Designing a minibinder against a Favolaschia claudopus bromodomain-containing protein

The target is a bromodomain-containing protein from Favolaschia claudopus, or possibly one domain of it.

Target sequence: MDMGQWLFCSATILKLKKQNFAYPFLRPVDYVMLCLPQYPSIVRNPMDLSTIERKLESSNPEHLDSNPDHPRYLNVDEYIADVRLMVNNCLLFNGPENPVSGMAKRLEEAFDEEIKNIPAPGEVWRWSNCCSGSCSLTL

Starting binder: QEMTLEELEQAFEEFMEEVEEYVEENGDDDDEDEAFRYYVTQAIQYFAVMYRLLREREELRRRRRRRQ

Modelled complex:
Amino acid sequence: MDMGQWLFCSATILKLKKQNFAYPFLRPVDYVMLCLPQYPSIVRNPMDLSTIERKLESSNPEHLDSNPDHPRYLNVDEYIADVRLMVNNCLLFNGPENPVSGMAKRLEEAFDEEIKNIPAPGEVWRWSNCCSGSCSLTL
Amino acid sequence: QEMTLEELEQAFEEFMEEVEEYVEENGDDDDEDEAFRYYVTQAIQYFAVMYRLLREREELRRRRRRRQ
């Protein structure tokens, strides 16, 4: 994951975290507190936005975490797979009719829209490209 | 008093409306709001658990009626 891609992926997660439909996914599911002892046997690979952010932090090209015990992203596809995993875990455990699964689908739709602009390897990503495409600015 | 799926869904929609109003009035940049975000996350996850339990109960009741 190069610097342009890393900046883009990090900005995308921060943008998603601000949305109302992101609330269920901000932290790991605390299945002990929620009294869900079956959760780990159904959801074998838990994922959430805070874990994705920690893995992105370990993937910073300027401060790459070399510790083999600290997971990181080698490429954008691994990052995308974690977002898909997070959404699919929710659908698997809660079922498609659960309102929280509706929020997961909304999050995935927003993510899919953002990653249409993901830079190619070696492409220079600029904040101006992101701001011009996704927000209204008074100049 | 037994809660229906419809009543639970309505309560969830009302809760989400209250969250939206709070965020609009108070903003979302403050570190003091971290506790608010945590509680909202937990509340939504509790609604998801309750919804799952009520759906399972309705399915079991439907199966029992067909066997009788």
């Amino acid at each position: 994951m190069d610097m342009g891609q890393w900046l883009f992926c990090s900005a995308t997660i921060l943008k998603l975290k601000k949305q109302n439909f992101a609330y269920p996914f901000l932290r790991p599911v605390d299945y002990v507190m929620l009294c869900l002892p079956q959760y780990p046997s159904i959801v074998r690979n838990p994922m959430d936005l805070s874990t994705i952010e920690r893995k992105l932090e370990s993937s910073n090209p300027e401060h790459l975490d070399s510790n083999p015990d600290h997971p990181r992203y080698l490429n954008v596809d691994e990052y995308i797979a974690d977002v898909r995993l997070m959404v699919n875990n929710c659908l698997l455990f809660n079922g498609p009719e659960n309102p929280v699964s509706g929020m997961a689908k909304r999050l995935e739709e927003a993510f899919d829209e953002e990653i249409k602009n993901i830079p190619a390897p070696g492409e220079v990503w600029r904040w101006s490209n992101c701001c011009s495409g996704s927000c209204s600015l008074t100049l | 008093q037994e809660m229906t799926l419809e009543e639970l869904e309505q309560a969830f929609e009302e809760f989400m409306e209250e969250v939206e109003e709070y965020v609009e009035e108070n903003g979302d940049d403050d570190d003091e709001d971290e506790a608010f975000r945590y509680y909202v996350t937990q509340a939504i996850q509790y609604f998801a658990v309750m919804y799952r339990l009520l759906r399972e109960r309705e399915e079991l009741r439907r199966r029992r009626r067909r066997r009788q």

Every structure and outcome here comes from computational prediction, and none has been measured in an experiment.

With the starting binder as the template, what does Phe36→Ile/Ala48→Gln do? It makes a poorer predicted binder. Ala48 rests against the target's Val100 and hydrogen-bonds through its backbone to Asn98. Glutamine keeps both and adds a hydrogen bond to target Asn94, while Ile36 gives up a faint touch on target Tyr23. These contacts do not readily explain the loss, and the template stays.

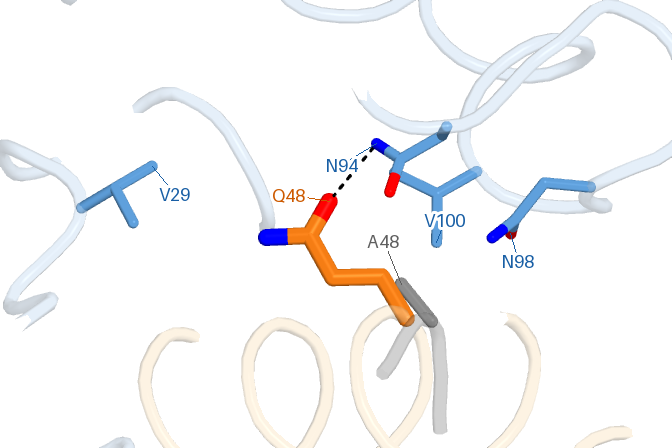
Ala48→Gln, with the old side chain gray, the new one orange, and target Val29, Asn94, Asn98 and Val100 blue. Dashes in these pictures mark polar contacts in a single prediction; the description keeps to bonds found in a majority of the models.

How does Ile44→Trp/Tyr51→Leu fare? Predicted binding is far weaker. In the template, Ile44 sits against target Tyr23, Pro24 and Met103, and Tyr51 lies along target Glu97, Asn98 and Pro99, hydrogen-bonding to the Glu97 backbone. The candidate cannot be placed reliably on the target, so we can only suspect that tryptophan is too bulky or that the tyrosine is missed.

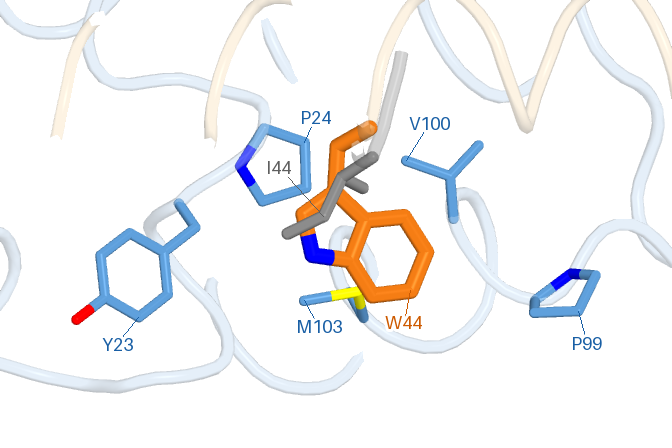
Ile44→Trp among target Tyr23, Pro24, Pro99, Val100 and Met103.

What about Gln45→Tyr/Tyr51→Leu? This pair is predicted to diminish binding. Tyr45 leans on target Pro24 and Val29 but lacks glutamine's hydrogen bond to the Pro24 backbone. Leu51 keeps only target Pro99 and has no hydroxyl to offer the Glu97 backbone. Either missing bond could account for the loss.

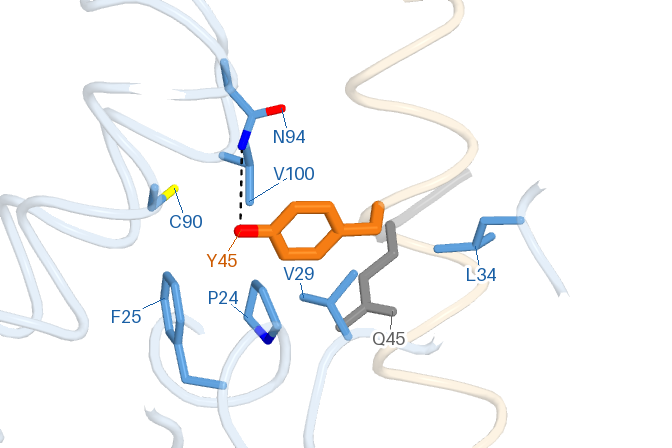
Gln45→Tyr near target Pro24, Phe25, Val29 and Leu34.

What happens on the first helix with Phe12→Trp/Glu20→Leu? Predicted affinity is about the same, so the template stands. Position 12 stays on target Pro99 and exchanges Met103 for Val100. Leu20 still touches target Asn20 but cannot hydrogen-bond to it as glutamate does. That bond seems dispensable here, unless the mutations offset each other.

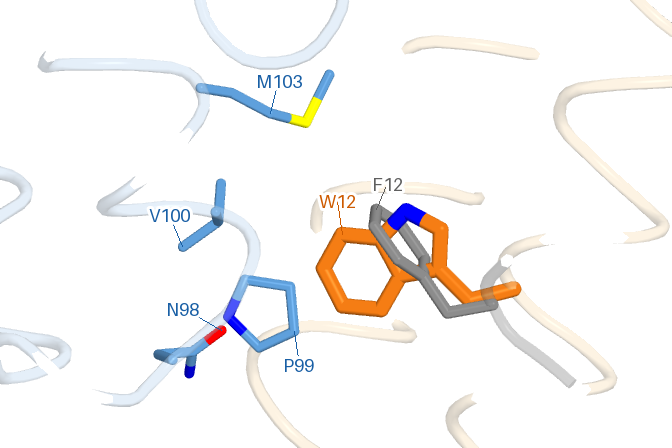
Phe12→Trp beside target Asn98, Pro99, Val100 and Met103.

What would you expect from Glu20→Asp/Ile44→Leu? It is a far better predicted binder and becomes the template. The shorter Asp20 keeps the hydrogen bond to target Asn20, and Leu44 meets the same target residues as isoleucine. Elsewhere, binder Met16 reaches target Met103, and binder Gln45 bonds to the backbone of target Arg27 and Asp30. Subtle changes of shape may let the helices settle better, though neither mutation can be credited alone.

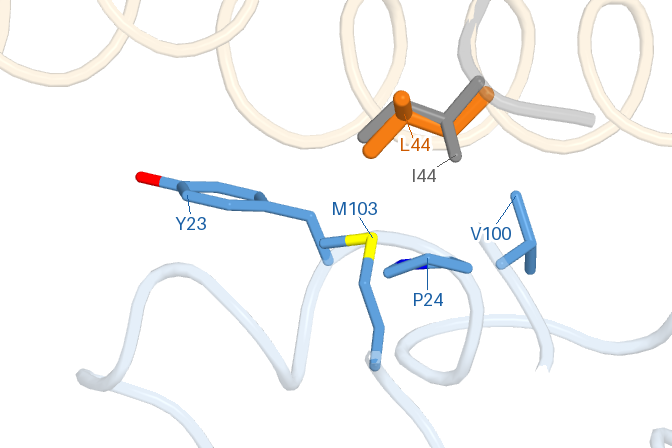
Ile44→Leu among target Tyr23, Pro24, Val100 and Met103.

Where does Val19→Ala/Arg37→Glu take us? To a predicted gain, and both mutations join the template. Arg37 lay against target Tyr23 and Leu26. Glutamate keeps Leu26 and forms salt bridges with target Lys17 and Arg27, plausibly suiting this positive patch better. Ala19 still touches target Tyr23, which now also meets binder Met16 and Val23 and hydrogen-bonds to binder Asp20. The smaller alanine may make room for this, so either mutation could contribute.

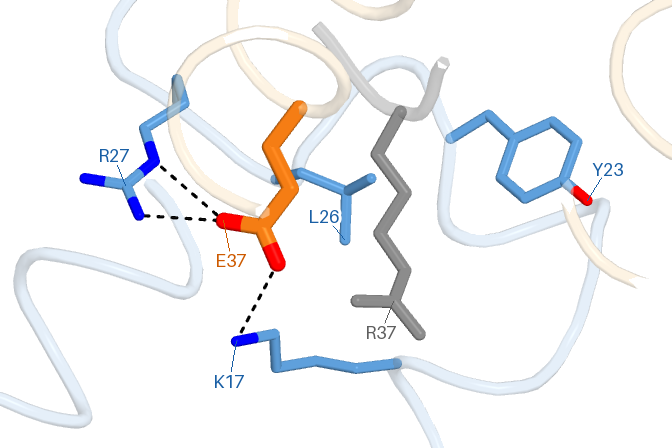
Arg37→Glu with target Lys17, Tyr23, Leu26 and Arg27.

How does Val23→Arg/Arg52→Lys compare? Predicted binding is essentially unchanged, and neither mutation is kept. Like valine, the binder's Arg23 touches target Tyr23, and it adds hydrogen bonds to the backbone of target Lys17 and Lys18, with no evident benefit. Lys52 preserves arginine's bond to the backbone of target Phe93, suggesting that either long, positive donor can serve.

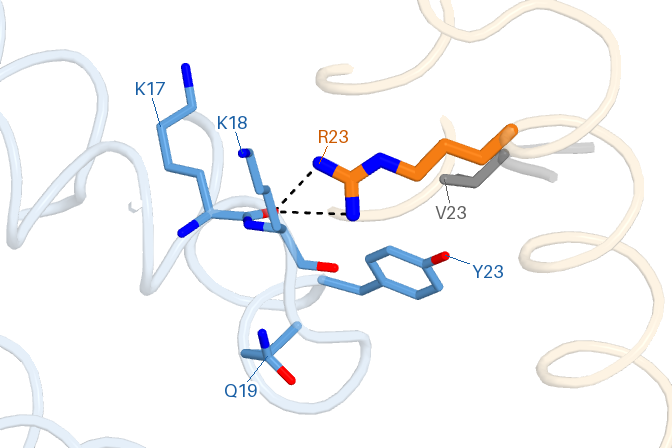
Val23→Arg beside target Lys17, Lys18, Gln19 and Tyr23.

And if the pair is Phe12→Leu/Val23→Arg? The candidate is predicted to bind about as well as the template. Arg23 again reaches the backbone of target Lys17 and Lys18. Leu12 loses phenylalanine's contact with target Met103 and only grazes Pro99, so an aromatic ring at position 12 appears optional.

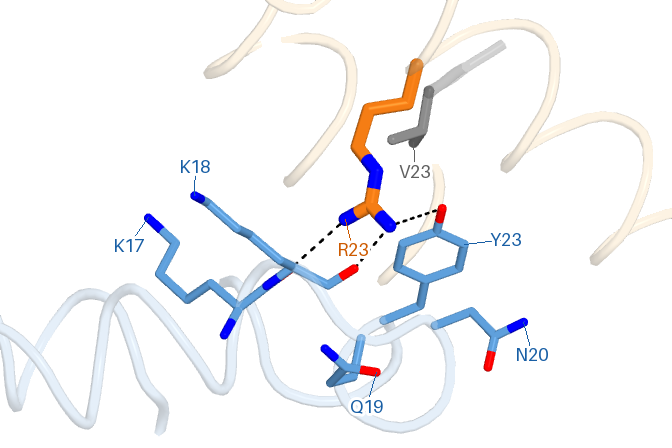
Val23→Arg with target Lys17, Lys18, Gln19, Asn20 and Tyr23.

What comes of Phe12→Leu/Gln45→His? There is no clear predicted gain or loss. Leu12 now rests on target Pro99. His45 retains glutamine's hydrogen bond to the target's Pro24 backbone and its contact with Val29. Histidine may be tolerated because it supplies the bond that tyrosine did not.

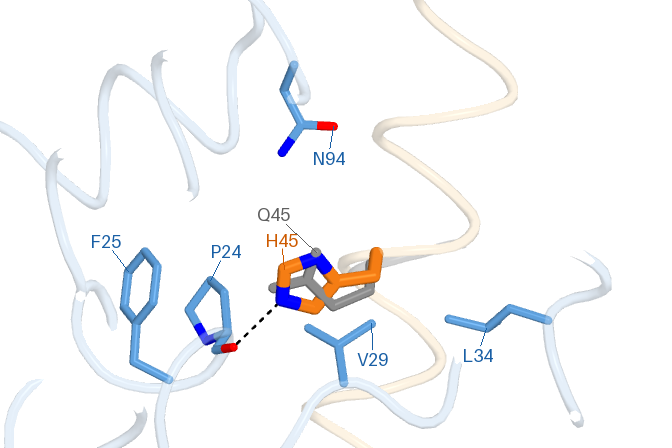
Gln45→His near target Pro24, Phe25, Val29, Leu34 and Asn94.

What does Val23→Arg/Arg55→Lys bring? Predicted affinity holds level. Arg23 repeats its backbone bonds to target Lys17 and Lys18 and also bonds to target Tyr23. Lys55 loses arginine's salt bridge to target Glu97 and finds no lasting partner. That bridge may be worth little, although compensation by Arg23 is possible.

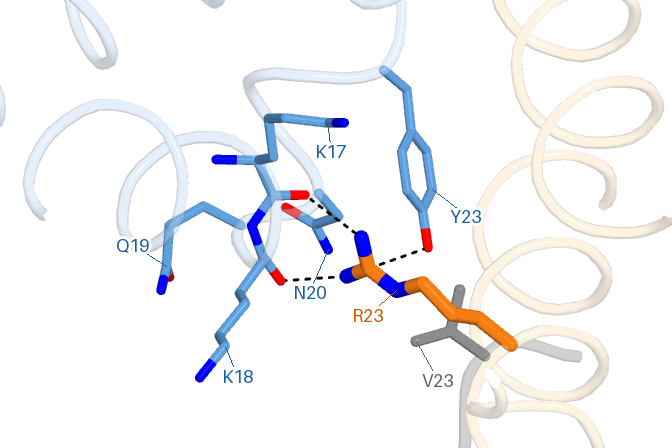
Val23→Arg alongside target Lys17, Lys18, Asn20 and Tyr23.

How about Thr41→Glu/Arg52→Ser, both on the second helix? The predicted loss is large. Thr41 hydrogen-bonds to the backbone of target Tyr23, Leu26 and Arg27, and glutamate trades that network for a salt bridge to Arg27. The short Ser52 bonds to target Asn98 in place of the Phe93 backbone. The new polar contacts are probably poor substitutes for the backbone bonds, though we cannot apportion the blame.

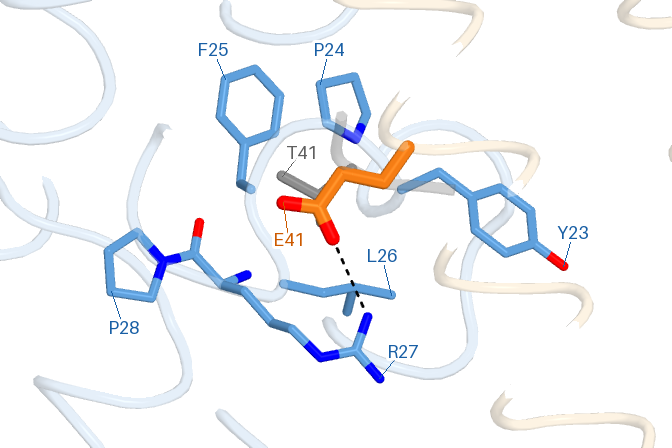
Thr41→Glu against the target stretch from Tyr23 to Pro28.

What follows from Tyr38→Leu/Val40→Lys? Predicted affinity is much lower. Leu38 touches target Arg27 but forfeits tyrosine's hydrogen bond to Asp30. Lys40 remains against target Tyr23, placing a charge where valine offered a compact nonpolar surface. Binder Glu37 also loses its salt bridge to target Arg27, so the disturbance seems to spread to neighbours.

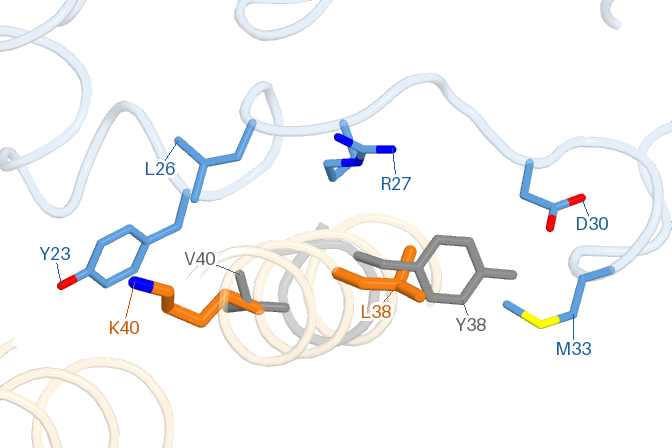
Tyr38→Leu/Val40→Lys with target Tyr23, Leu26, Arg27, Asp30 and Met33.

What is the effect of Val23→Ala/Glu56→Gln? Predicted binding hardly moves. Ala23 only brushes the target's Tyr23, where valine made firmer contact, but binder Phe36 now meets that ring and may compensate. Position 56 has no stable contact with the target before or after.

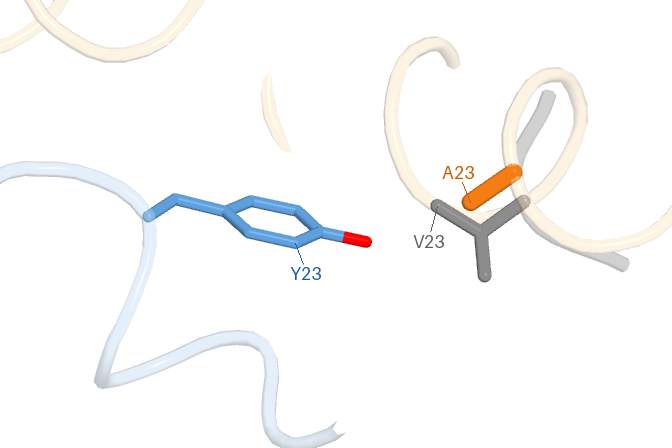
The binder's Val23→Ala next to the target's Tyr23.

Where does Tyr46→Leu/Arg55→Lys land? It is a comparable predicted binder, and the template remains. Leu46 retains just a trace of tyrosine's contact with target Leu34, and Lys55 scarcely reaches target Glu97, arginine's salt-bridge partner. Since both contacts fade at no clear cost, neither looks essential.

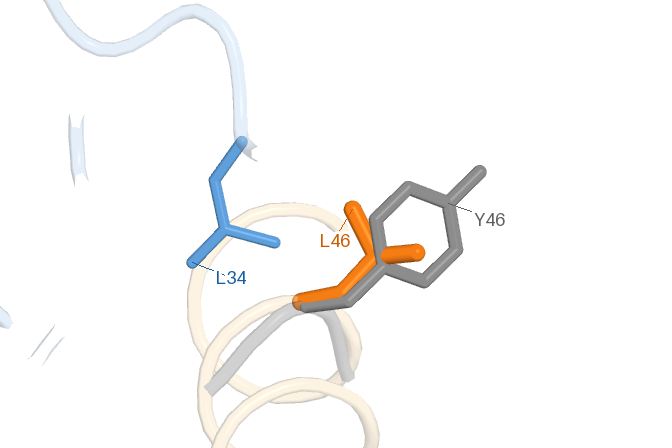
Tyr46→Leu next to target Leu34.

What do you make of Val23→Tyr/Ala48→His? It is predicted to diminish binding sharply. The binder's new tyrosine touches target Lys18, where valine touched target Tyr23. His48 spreads across target Phe93, Asn94, Asn98 and Val100, bonding to both asparagines, yet binder Tyr46 and Phe47 lose target Leu34 and Val100, respectively. Position 23 has tolerated other changes, so suspicion leans toward histidine propping the helix away.

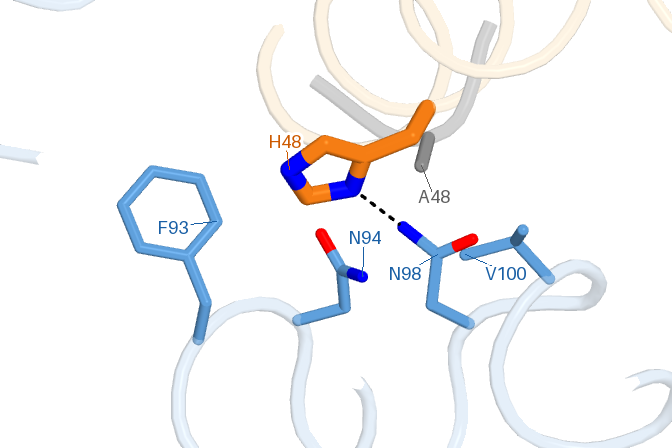
Ala48→His among target Phe93, Asn94, Asn98 and Val100.

How does the template respond to Val40→Tyr/Leu44→His? The result is a much poorer predicted binder. Tyr40 keeps target Tyr23 and adds Leu26, while His44 keeps target Tyr23 and Pro24 and adds Met103. However, binder Asp20 loses its bond to target Tyr23, and binder Phe47 leaves target Val100. The rings may crowd a surface better suited to aliphatic side chains, and histidine's polarity may add to the cost.

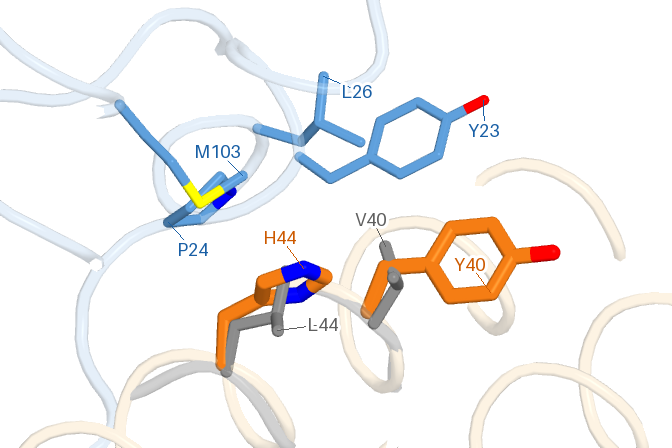
Val40→Tyr/Leu44→His with target Tyr23, Pro24, Leu26 and Met103.

What of Phe47→Met/Ala48→Leu? Predicted binding is much weaker. Methionine loses the phenylalanine's hold on target Pro99 and Val100. Leu48 keeps alanine's contacts and also presses on target Asn94. Glutamine, histidine and leucine at position 48 all appear in losing candidates, which suggests limited room, although each comes with another mutation and the lost ring may matter here.

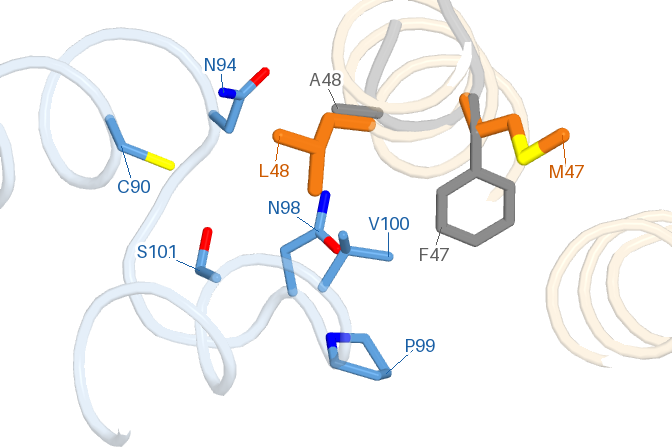
Phe47→Met/Ala48→Leu near target Asn94, Asn98, Pro99 and Val100.

How does Asp20→Leu/Tyr38→Asn turn out? It brings a large predicted loss. Leu20 touches target Asn20 but lacks aspartate's hydrogen bonds to Asn20 and Tyr23, and binder Met16, Ala19 and Val23 all lose contact with that tyrosine. Asn38 bonds to target Arg27 instead of Asp30. Since Leu20 was tolerated in the starting binder, the cause may be the loss of Tyr38, or a role that Asp20 acquires in this template.

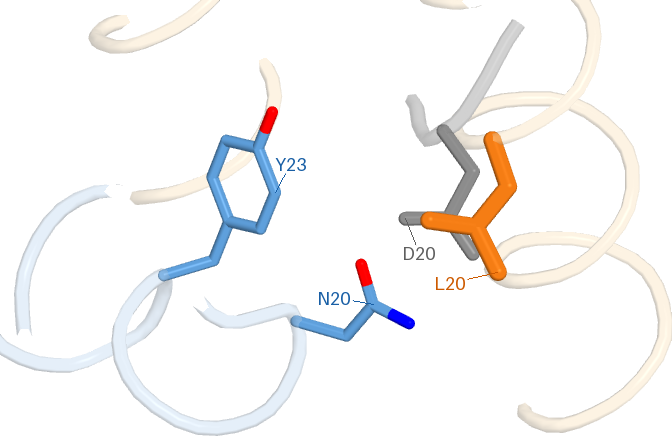
Asp20→Leu beside target Asn20 and Tyr23.

The best design overall therefore carries Val19→Ala/Glu20→Asp/Arg37→Glu/Ile44→Leu. It is a far better predicted binder than the start, and its interface is modelled with confidence.

Final binder: QEMTLEELEQAFEEFMEEADEYVEENGDDDDEDEAFEYYVTQALQYFAVMYRLLREREELRRRRRRRQ

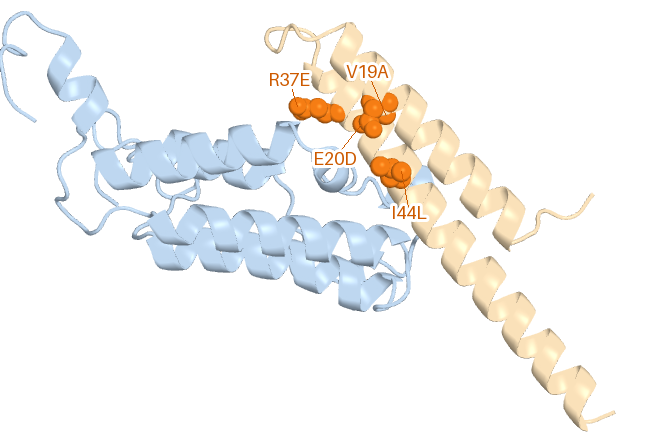
The whole final complex, with the target pale blue, the binder pale orange and the side chains that differ from the start as orange spheres.

So what does this target want from a binder? The mutations come in pairs, so the preferences at single positions are inferences. Around the target's Tyr23 and Pro24, the predictions favor modest aliphatic side chains, namely binder Ala19, Val40 and Leu44, with Asp20 hydrogen-bonding to target Asn20 and Tyr23. They favor an acid at binder position 37 facing target Lys17 and Arg27, a tyrosine at 38 reaching target Asp30, and side chains that hydrogen-bond to the target's backbone: threonine at 41, glutamine or histidine at 45, and arginine or lysine at 52. Near target Asn98, Pro99 and Val100, they favor the binder's small Ala48 flanked by aromatic Phe47 and Tyr51.

Binder positions 12, 23, 46, 55 and 56 accept some substitutions with little predicted effect. The predictions argue against enlarging position 48, placing rings at 40 or 44 or a positive charge at 40, and giving up the backbone hydrogen bonds, even when the replacement makes new contacts of its own.